Target, a thiol-disulfide isomerase from the FCB group (possibly one domain): MVLFFSVSLLGCKSTSDNLSWKENLDEALKTAQLENKTVLVNFTGSDWCIWCKRLNEEVFSKPEFAEYAEKNLVLVKIDFPREKEQTQETKFYNQQLAAQYKIEGYPTIVLLRKDGSQLGVTGYQEGGATSYVQHLQSFK

Starting antibody Fv: VH: EVKLVESGGGLVKPGGSLKLSCAASGFTVDDYWMSWVRQSPEKRLEWVAEVYPNGGVTYYPDTVTGRFTISRDNAKNILYLEMSSLRSEDTAMYYCTRDRVIVVSERGFAYWGQGTLVTVSA VL: DILLTQSPASLSASVGETVTITCRASENIFKYLAWYQQKQGKSPQLLVYNADSLAEGVPSRFSGSGSDTQFSLKINTLQPEDFGTYYCQHFFGFHSTFGGGTKLEIK

Here is the predicted structure of the unmutated complex.
């Protein structure tokens, strides 16, 4: 008789599971001002976008990103799902942000200073979480 | 001090064209939502053009779509409204406006110019 | 487009009275609503944004309230300088619209 059991990834608990991804940029900017942080805005298609899923898997789920983000970033997810339901208010809010930042593809990462001014725009990058954190830090 | 000054209004015949200017000072026009709002002789207010921050997209109501174009010259810090195929219904005081914020929520037109009058009459 | 209906269209009140004007939206606009005051011969001035937040420099006798489809602007202890026309405007969707205005005359 063959036993089937679920294999849990021991020691792979990512602090990214405890990271707070906000859905409201205005709220995030208020937090960033109070905590003296940069805002990272992730324009994403959570249930269809292959490169968005890779960015999550290779970077956002990793402890190196979580450690950096907890100290330095306020995180915002602006999602454009195909299957997941959203309220009309959320759809409108996200569509207006995409227009404001001229989002032409996914994923798009917009970095904002705490005053709301644009620090930089980027997307998926090869090289994993440590390399991606260095990439984010290069925006000055 | 934030300041907006409109110019370029005047009398035109139906079917004619005008280009309005809004000279801005105290801020960079590319950083904010900028809009044109008109007020009819009956005192009704109508938003007629909007451009989003950071070289963003433009939006227009159906009443002027295809006839009006909003644009910016960031080097000169000027907002424009090009109007064509003008009708008597376009007669109004035209205001340049700036939003209070640079993000999508909590919007409001916090700054208005003095307006420039456009009269469309045969 | 979303229609904003203001009432009353005109109103007379005495100095010291409290007045309330209303703005009704044809669709749910949540709290994406602003109020303006326009004195005769002047440009509009922002009074309230986000339905209930006072703009910078606006006296505390003004207050906004409401959400979704029903909104009000209240002016406590009316002053002589408060006469003029009041407009609501929404920012829900890509096509913003204004209400028709409420003219406030002080007796």
């Amino acid at each position: 008789m063959v036993l089937f059991f679920s294999v849990s990834l021991l020691g792979c608990k990512s602090t990214s599971d405890n990271l707070s991804w906000k859905e409201n940029l205005d709220e995030a900017l208020k937090t960033a001002q109070l905590e003296n942080k940069t805002v990272l805005v992730n324009f994403t298609g959570s249930d269809w976008c292959i490169w968005c899923k890779r960015l999550n898997e290779e970077v956002f789920s990793k402890p190196e990103f979580a450690e950096y983000a907890e100290k330095n970033l306020v995180l915002v997810k602006i999602d454009f799902p195909r299957e997941k339901e959203q309220t009309q208010e959320t759809k409108f809010y996200n569509q207006q942000l995409a227009a404001q930042y001229k989002i032409e593809g996914y994923p798009t990462i917009v970095l904002l200073r705490k005053d709301g001014s644009q620090l930089g725009v980027t997307g998926y990058q090869e090289g994993g979480a440590t390399s991606y954190v260095q990439h984010l830090q290069s925006f000055k | 001090e934030v300041k907006l000054v409109e110019s370029g209004g005047g009398l035109v015949k139906p079917g004619g064209s005008l280009k309005l200017s809004c000279a801005a000072s105290g801020f960079t026009v590319d950083d904010y939502w900028m809009s044109w709002v008109r007020q009819s002789p009956e005192k009704r207010l109508e938003w007629v053009a909007e451009v989003y921050p950071n070289g963003g997209v433009t939006y227009y109501p159906d009443t002027v779509t295809g006839r009006f174009t909003i644009s910016r010259d960031n080097a000169k810090n000027i907002l424009y409204l090009e109007m064509s195929s003008l009708r008597s219904e376009d007669t109004a005081m035209y205001y340049c406006t700036r939003d209070r914020v640079i993000v999508v929520s909590e919007r409001g037109f916090a700054y208005w110019g003095q307006g420039t009058l456009v009269t469309v009459s045969a | 487009d979303i229609l904003l209906t203001q009432s009353p269209a005109s109103l007379s009140a005495s100095v010291g009275e409290t007045v309330t004007i209303t703005c009704r939206a044809s669709e749910n606009i949540f709290k994406y609503l602003a109020w303006y005051q326009q004195k005769q011969g002047k440009s509009p001035q922002l009074l309230v944004y986000n339905a209930d937040s006072l703009a910078e420099g606006v006296p505390s006798r003004f207050s906004g309230s409401g959400s979704d489809t029903q909104f009000s602007l209240k002016i406590n202890t009316l002053q002589p300088e408060d006469f003029g026309t009041y407009y609501c405007q929404h920012f829900f969707g890509f096509h913003s619209t204004f209400g028709g205005g409420t003219k406030l005359e002080i007796k």

The site centers on the target's helical stretch from Gln88 to Tyr101, with Asp26 and nearby loops alongside. Antibody residues are marked HC (heavy chain) or LC (light chain); unmarked residues are the target's. Numbering runs sequentially along each chain. All structures and binding effects are computed, not measured, and may be mistaken.

## Design 1: HC N54T/S105L, LC L33F/F92W

This variant looks like a better binder than the start in the prediction, and becomes the baseline. In CDR-H3, HC Leu105 replaces serine's hydrogen bond to Asp26 with a backbone one and packs against Asp26 and Tyr93. HC Thr54 settles against Tyr101 and Gln118. LC Trp92 covers Gln88, Glu89 and Phe92, as phenylalanine did, while LC Phe33 makes no lasting contact. Added packing may help, but no mutation can yet take the credit.

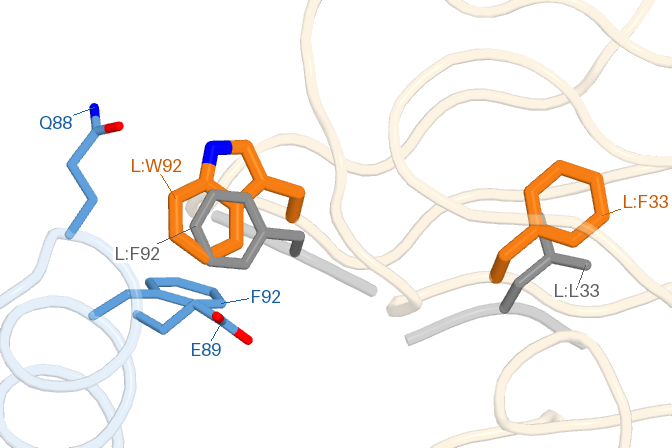
LC F92W/L33F near Gln88, Glu89 and Phe92, with old side chains gray, new ones orange and target residues blue. Each close-up shows one of several predicted models, with close polar atoms joined by dashes; the text follows the consensus of the predictions, so the two can differ.

## Design 2: LC W92F

Checked in silico, this reversion looks like a downgrade. The smaller ring keeps Gln88 and Phe92 but gives up Glu89, which LC Tyr32 picks up. Tryptophan's broader face probably contributes to the earlier gain.

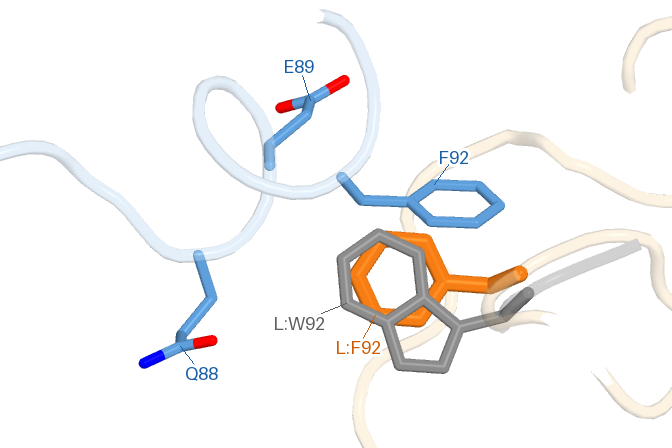
LC W92F beside Gln88, Glu89 and Phe92.

## Design 3: HC Y52N, LC G93L

The pair seems to diminish predicted affinity sharply, and no reliable pose emerges. HC Tyr52 lies against Gln96, Ala99 and Gln100, a surface asparagine is probably too small to cover. LC Gly93 only grazes Phe92, but leucine could strain its loop.

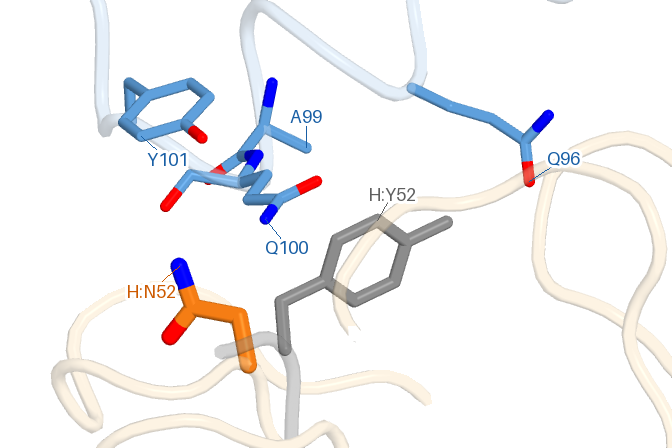
HC Y52N laid onto the earlier pose, with Gln96, Ala99, Gln100 and Tyr101.

## Design 4: HC Y59L/L105D

With these mutations, predicted affinity decreases. HC Asp105 keeps leucine's contacts and adds a hydrogen bond to Asn24, but puts a negative charge beside Asp26, so repulsion is plausible. HC position 59 also loses its faint contact with Ala99.

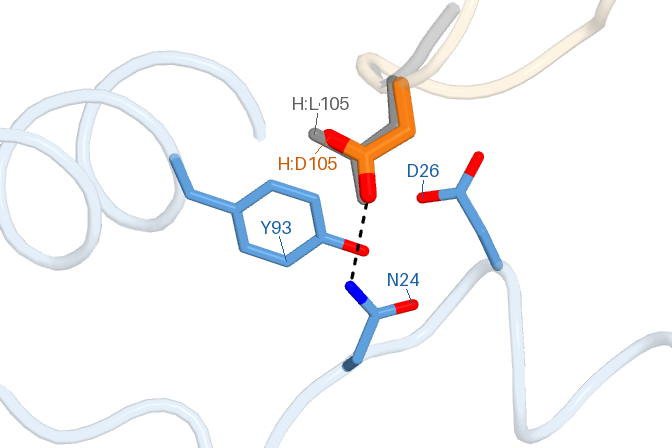
HC L105D among Asn24, Asp26 and Tyr93.

## Design 5: LC W92V

The valine variant is predicted to bind far worse than the baseline, and cannot be placed with confidence. A short, branched side chain presumably cannot span Gln88, Glu89 and Phe92.

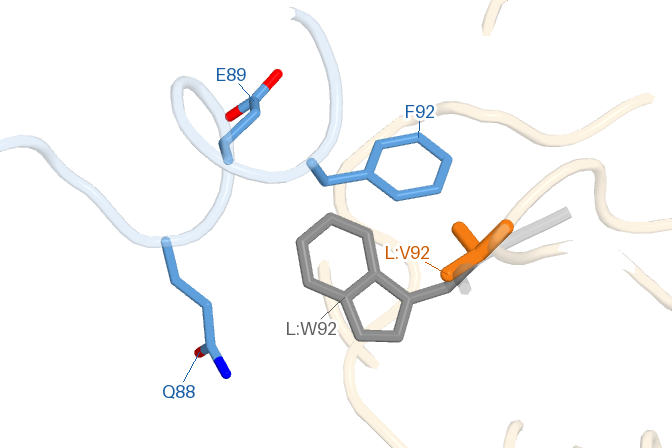
LC W92V with Gln88, Glu89 and Phe92.

## Design 6: HC V103A/L105F, LC W92M/F94L

In silico, this combination is a major downgrade, with no dependable pose. It disturbs HC Val103 on Leu25 and Asp26, HC Leu105 on Asp26 and Tyr93, and two CDR-L3 rings along the helix. The causes cannot be separated here.

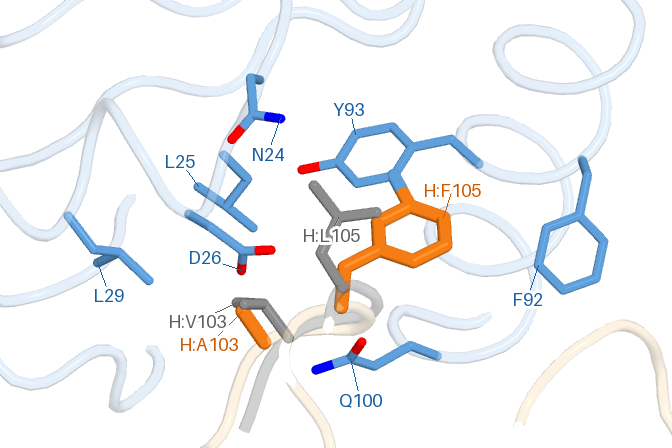
HC L105F/V103A near Leu25, Asp26 and Tyr93.

## Design 7: LC W92M

Methionine alone seems to cut modelled affinity steeply. It retains only Phe92, and new hydrogen bonds elsewhere do not compensate. With the phenylalanine and valine results, this suggests the position needs a broad aromatic face.

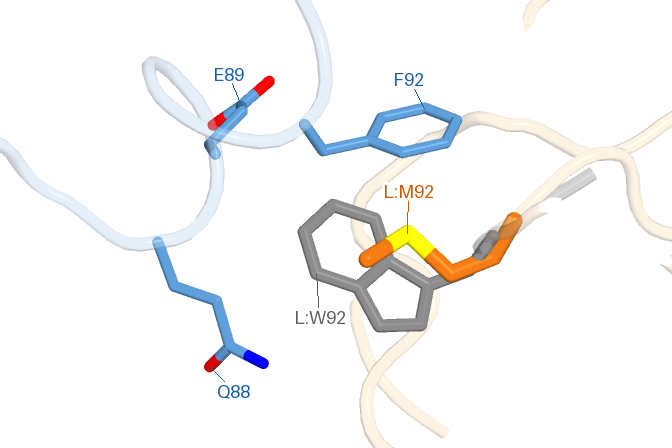
LC W92M facing Gln88, Glu89 and Phe92.

## Design 8: HC G55A/V57P/Y59W/V104L

As a result of these mutations, predicted affinity falls a long way. HC Ala55 swaps glycine's backbone hydrogen bond with Gln100 for one to Lys102. HC Pro57 touches Ala99 and Lys102, while HC Trp59 finds no stable partner. HC Leu104 keeps Tyr93 and Gln96 but trades Leu97 for Phe92. Either a reshaped CDR-H2 or a poorer fit on the helix could be responsible.

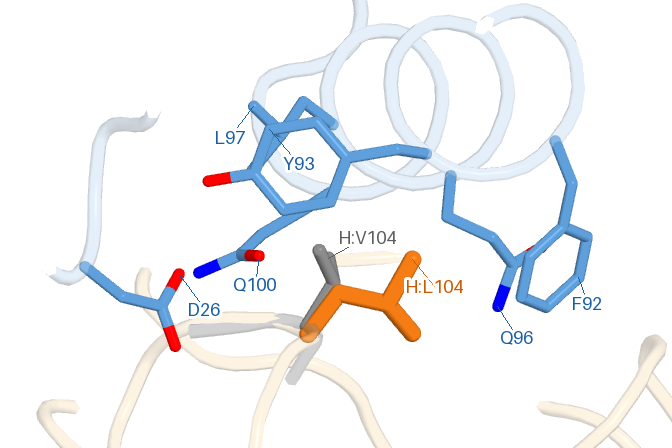
HC V104L among Phe92, Tyr93, Gln96 and Leu97.

## Design 9: HC V57T

The threonine variant is predicted to bind better and becomes the baseline. Similar in shape to valine, it preserves packing on Ala99 while its hydroxyl allows a hydrogen bond to that residue's backbone. HC Gly55 also gains a backbone hydrogen bond to Lys102. Adding a polar bond without extra bulk likely explains the gain.

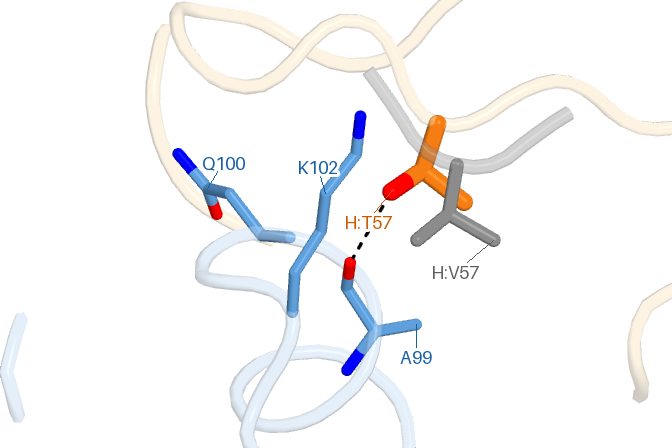
HC V57T beside Ala99, Gln100 and Lys102.

## Design 10: HC D31S/T54N

Checked computationally, the pair looks like an upgrade and is carried forward. HC Thr54 rests on Gln118, whereas the restored asparagine hydrogen-bonds to Gln100 and the Gly116 backbone and packs on Tyr101. It made only glancing contacts in the starting design, so context apparently matters. HC position 31 has no steady contact either way, although its share is untested.

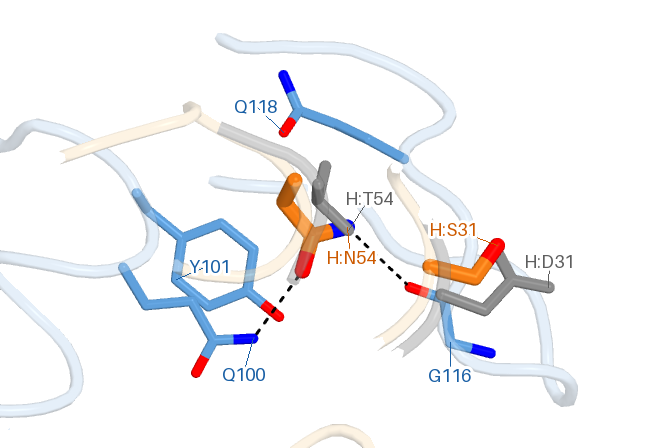
HC T54N/D31S with Gln100, Tyr101, Gly116 and Gln118.

## Design 11: HC N54M/G55D/V103Y/V104F

This set seems to weaken predicted affinity greatly, leaving no trustworthy pose. It removes the hydrogen-bonding amide of HC Asn54 and the flexibility of HC Gly55. It also puts rings where two valines fit against Leu25, Asp26, Tyr93, Gln96 and Leu97. Lost bonds and crowding are both possible causes.

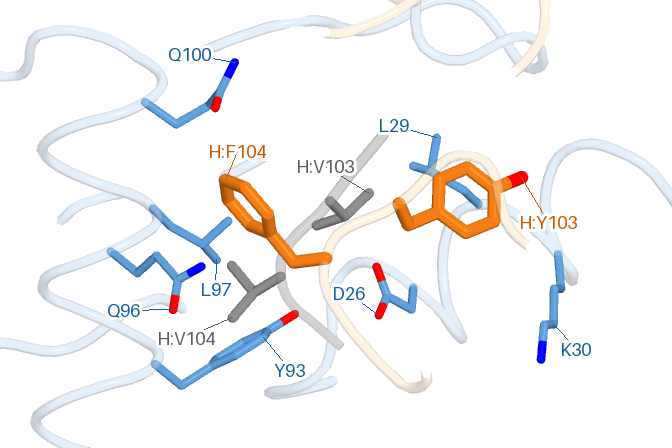
HC V104F/V103Y near Asp26, Tyr93, Gln96 and Leu97.

## Design 12: LC F91I/F94Y

With this pair, computed affinity drops heavily. LC Phe94 packs on Gln95 and Gln96, but tyrosine hardly reaches them; LC position 91 just brushes Phe92 before and after. Three CDR-H2 hydrogen bonds also disappear, suggesting that the fit shifts across the interface.

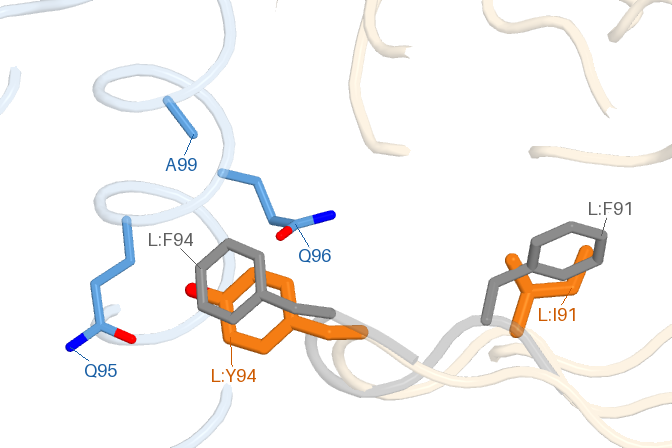
LC F94Y/F91I by Gln95, Gln96 and Ala99.

## Design 13: HC Y52H

The histidine variant looks like a far worse binder in the model. In this baseline, HC Tyr52 hydrogen-bonds to Gln96 and packs on Gln96, Ala99 and Gln100. Histidine keeps only Gln100, probably for lack of reach.

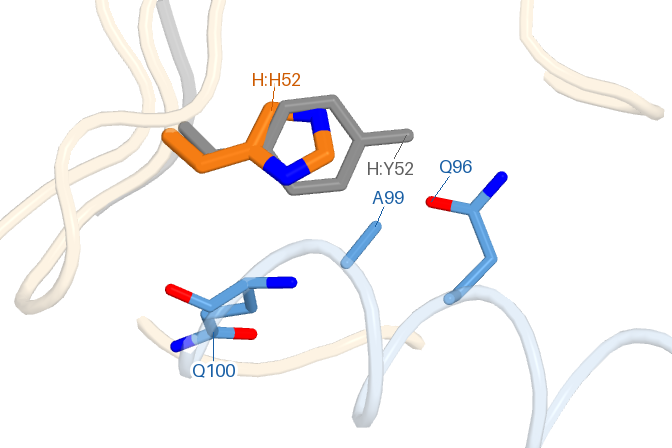
HC Y52H against Gln96, Ala99 and Gln100.

## Design 14: HC V103F, LC F30R

In silico, these two amount to a large downgrade. HC Phe103 extends valine's packing to Leu29 and Leu112. LC Arg30, however, scarcely meets Gln88 and Glu89, where phenylalanine packed, and forms no salt bridge. LC Trp92 also loses Gln88. Either mutation could be at fault; added contacts do not guarantee improvement.

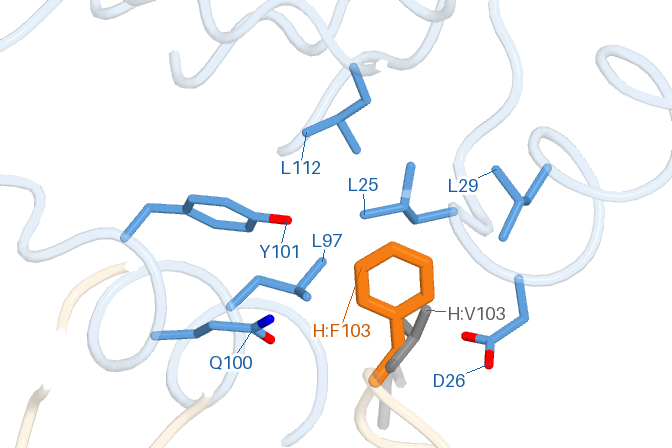
HC V103F among Leu25, Asp26, Leu29 and Leu112.

## Design 15: HC Y52M

Methionine here seems to reduce predicted affinity severely. It packs on Ala99 and Gln100 but loses Gln96 entirely, while HC Asn54 and HC Gly55 lose their hydrogen bonds to Gln100. Hydrophobic bulk alone appears insufficient.

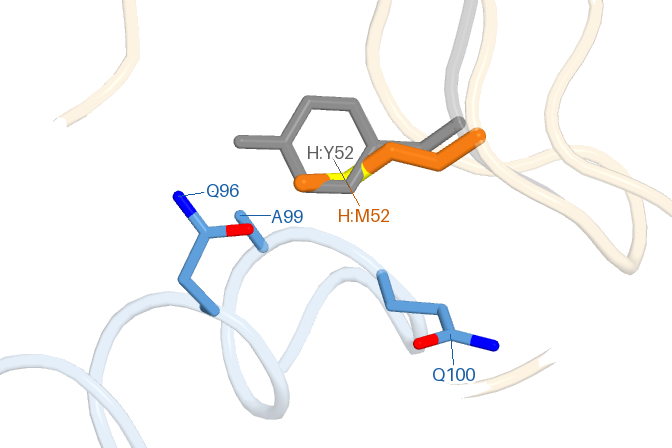
HC Y52M with Gln96, Ala99 and Gln100.

## Design 16: HC Y52W

As a result of this mutation, modelled affinity decreases greatly. Tryptophan retains all three packing partners but lacks the hydrogen bond to Gln96, and HC Asn54 loses its contacts. Across the replacements, tyrosine's combination of ring size and hydroxyl appears to suit this spot best.

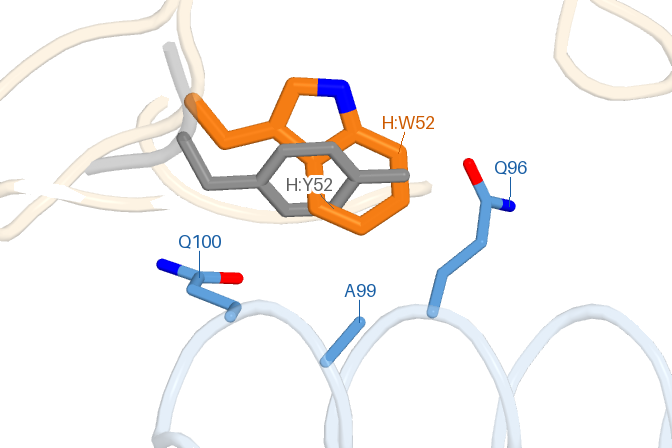
HC Y52W beside Gln96, Ala99 and Gln100.

## Design 17: LC F30L

The leucine variant is predicted to bind neither better nor worse, so the baseline stands. It keeps Glu89 and loses Gln88, while LC Tyr32 gains packing and a hydrogen bond with Glu89, perhaps offsetting the loss.

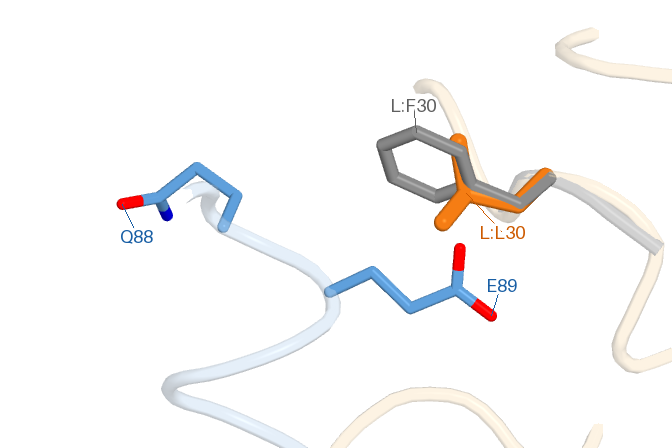
LC F30L next to Gln88 and Glu89.

## What the target wants

Design 10 is the best overall, with a confidently modelled interface and far better predicted binding than the start. It carries HC D31S/V57T/S105L and LC L33F/F92W.

Final sequence: VH: EVKLVESGGGLVKPGGSLKLSCAASGFTVDSYWMSWVRQSPEKRLEWVAEVYPNGGTTYYPDTVTGRFTISRDNAKNILYLEMSSLRSEDTAMYYCTRDRVIVVLERGFAYWGQGTLVTVSA VL: DILLTQSPASLSASVGETVTITCRASENIFKYFAWYQQKQGKSPQLLVYNADSLAEGVPSRFSGSGSDTQFSLKINTLQPEDFGTYYCQHFWGFHSTFGGGTKLEIK

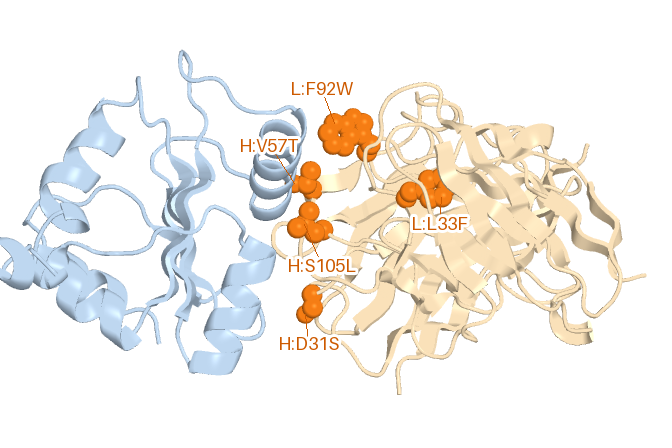
The final complex, target pale blue and binder pale orange, with side chains that differ from the start as orange spheres.

The predictions favor broad aromatic cover over Gln88, Glu89 and Phe92, best supplied by LC Trp92, and specifically HC Tyr52 along Gln96, Ala99 and Gln100. Around Ala99 to Lys102, they favor small residues that make hydrogen bonds: HC Asn54, HC Gly55 and HC Thr57. LC position 30 accepts phenylalanine or leucine.

On weaker evidence, from combined mutations, they favor aliphatic CDR-H3 residues (HC Val103, HC Val104 and HC Leu105) against Leu25, Asp26, Tyr93 and Leu97, and LC Phe94 against Gln95 and Gln96. They argue against shrinking LC Trp92 or replacing HC Tyr52 and, more tentatively, against enlarging the two valines or placing a negative charge beside Asp26.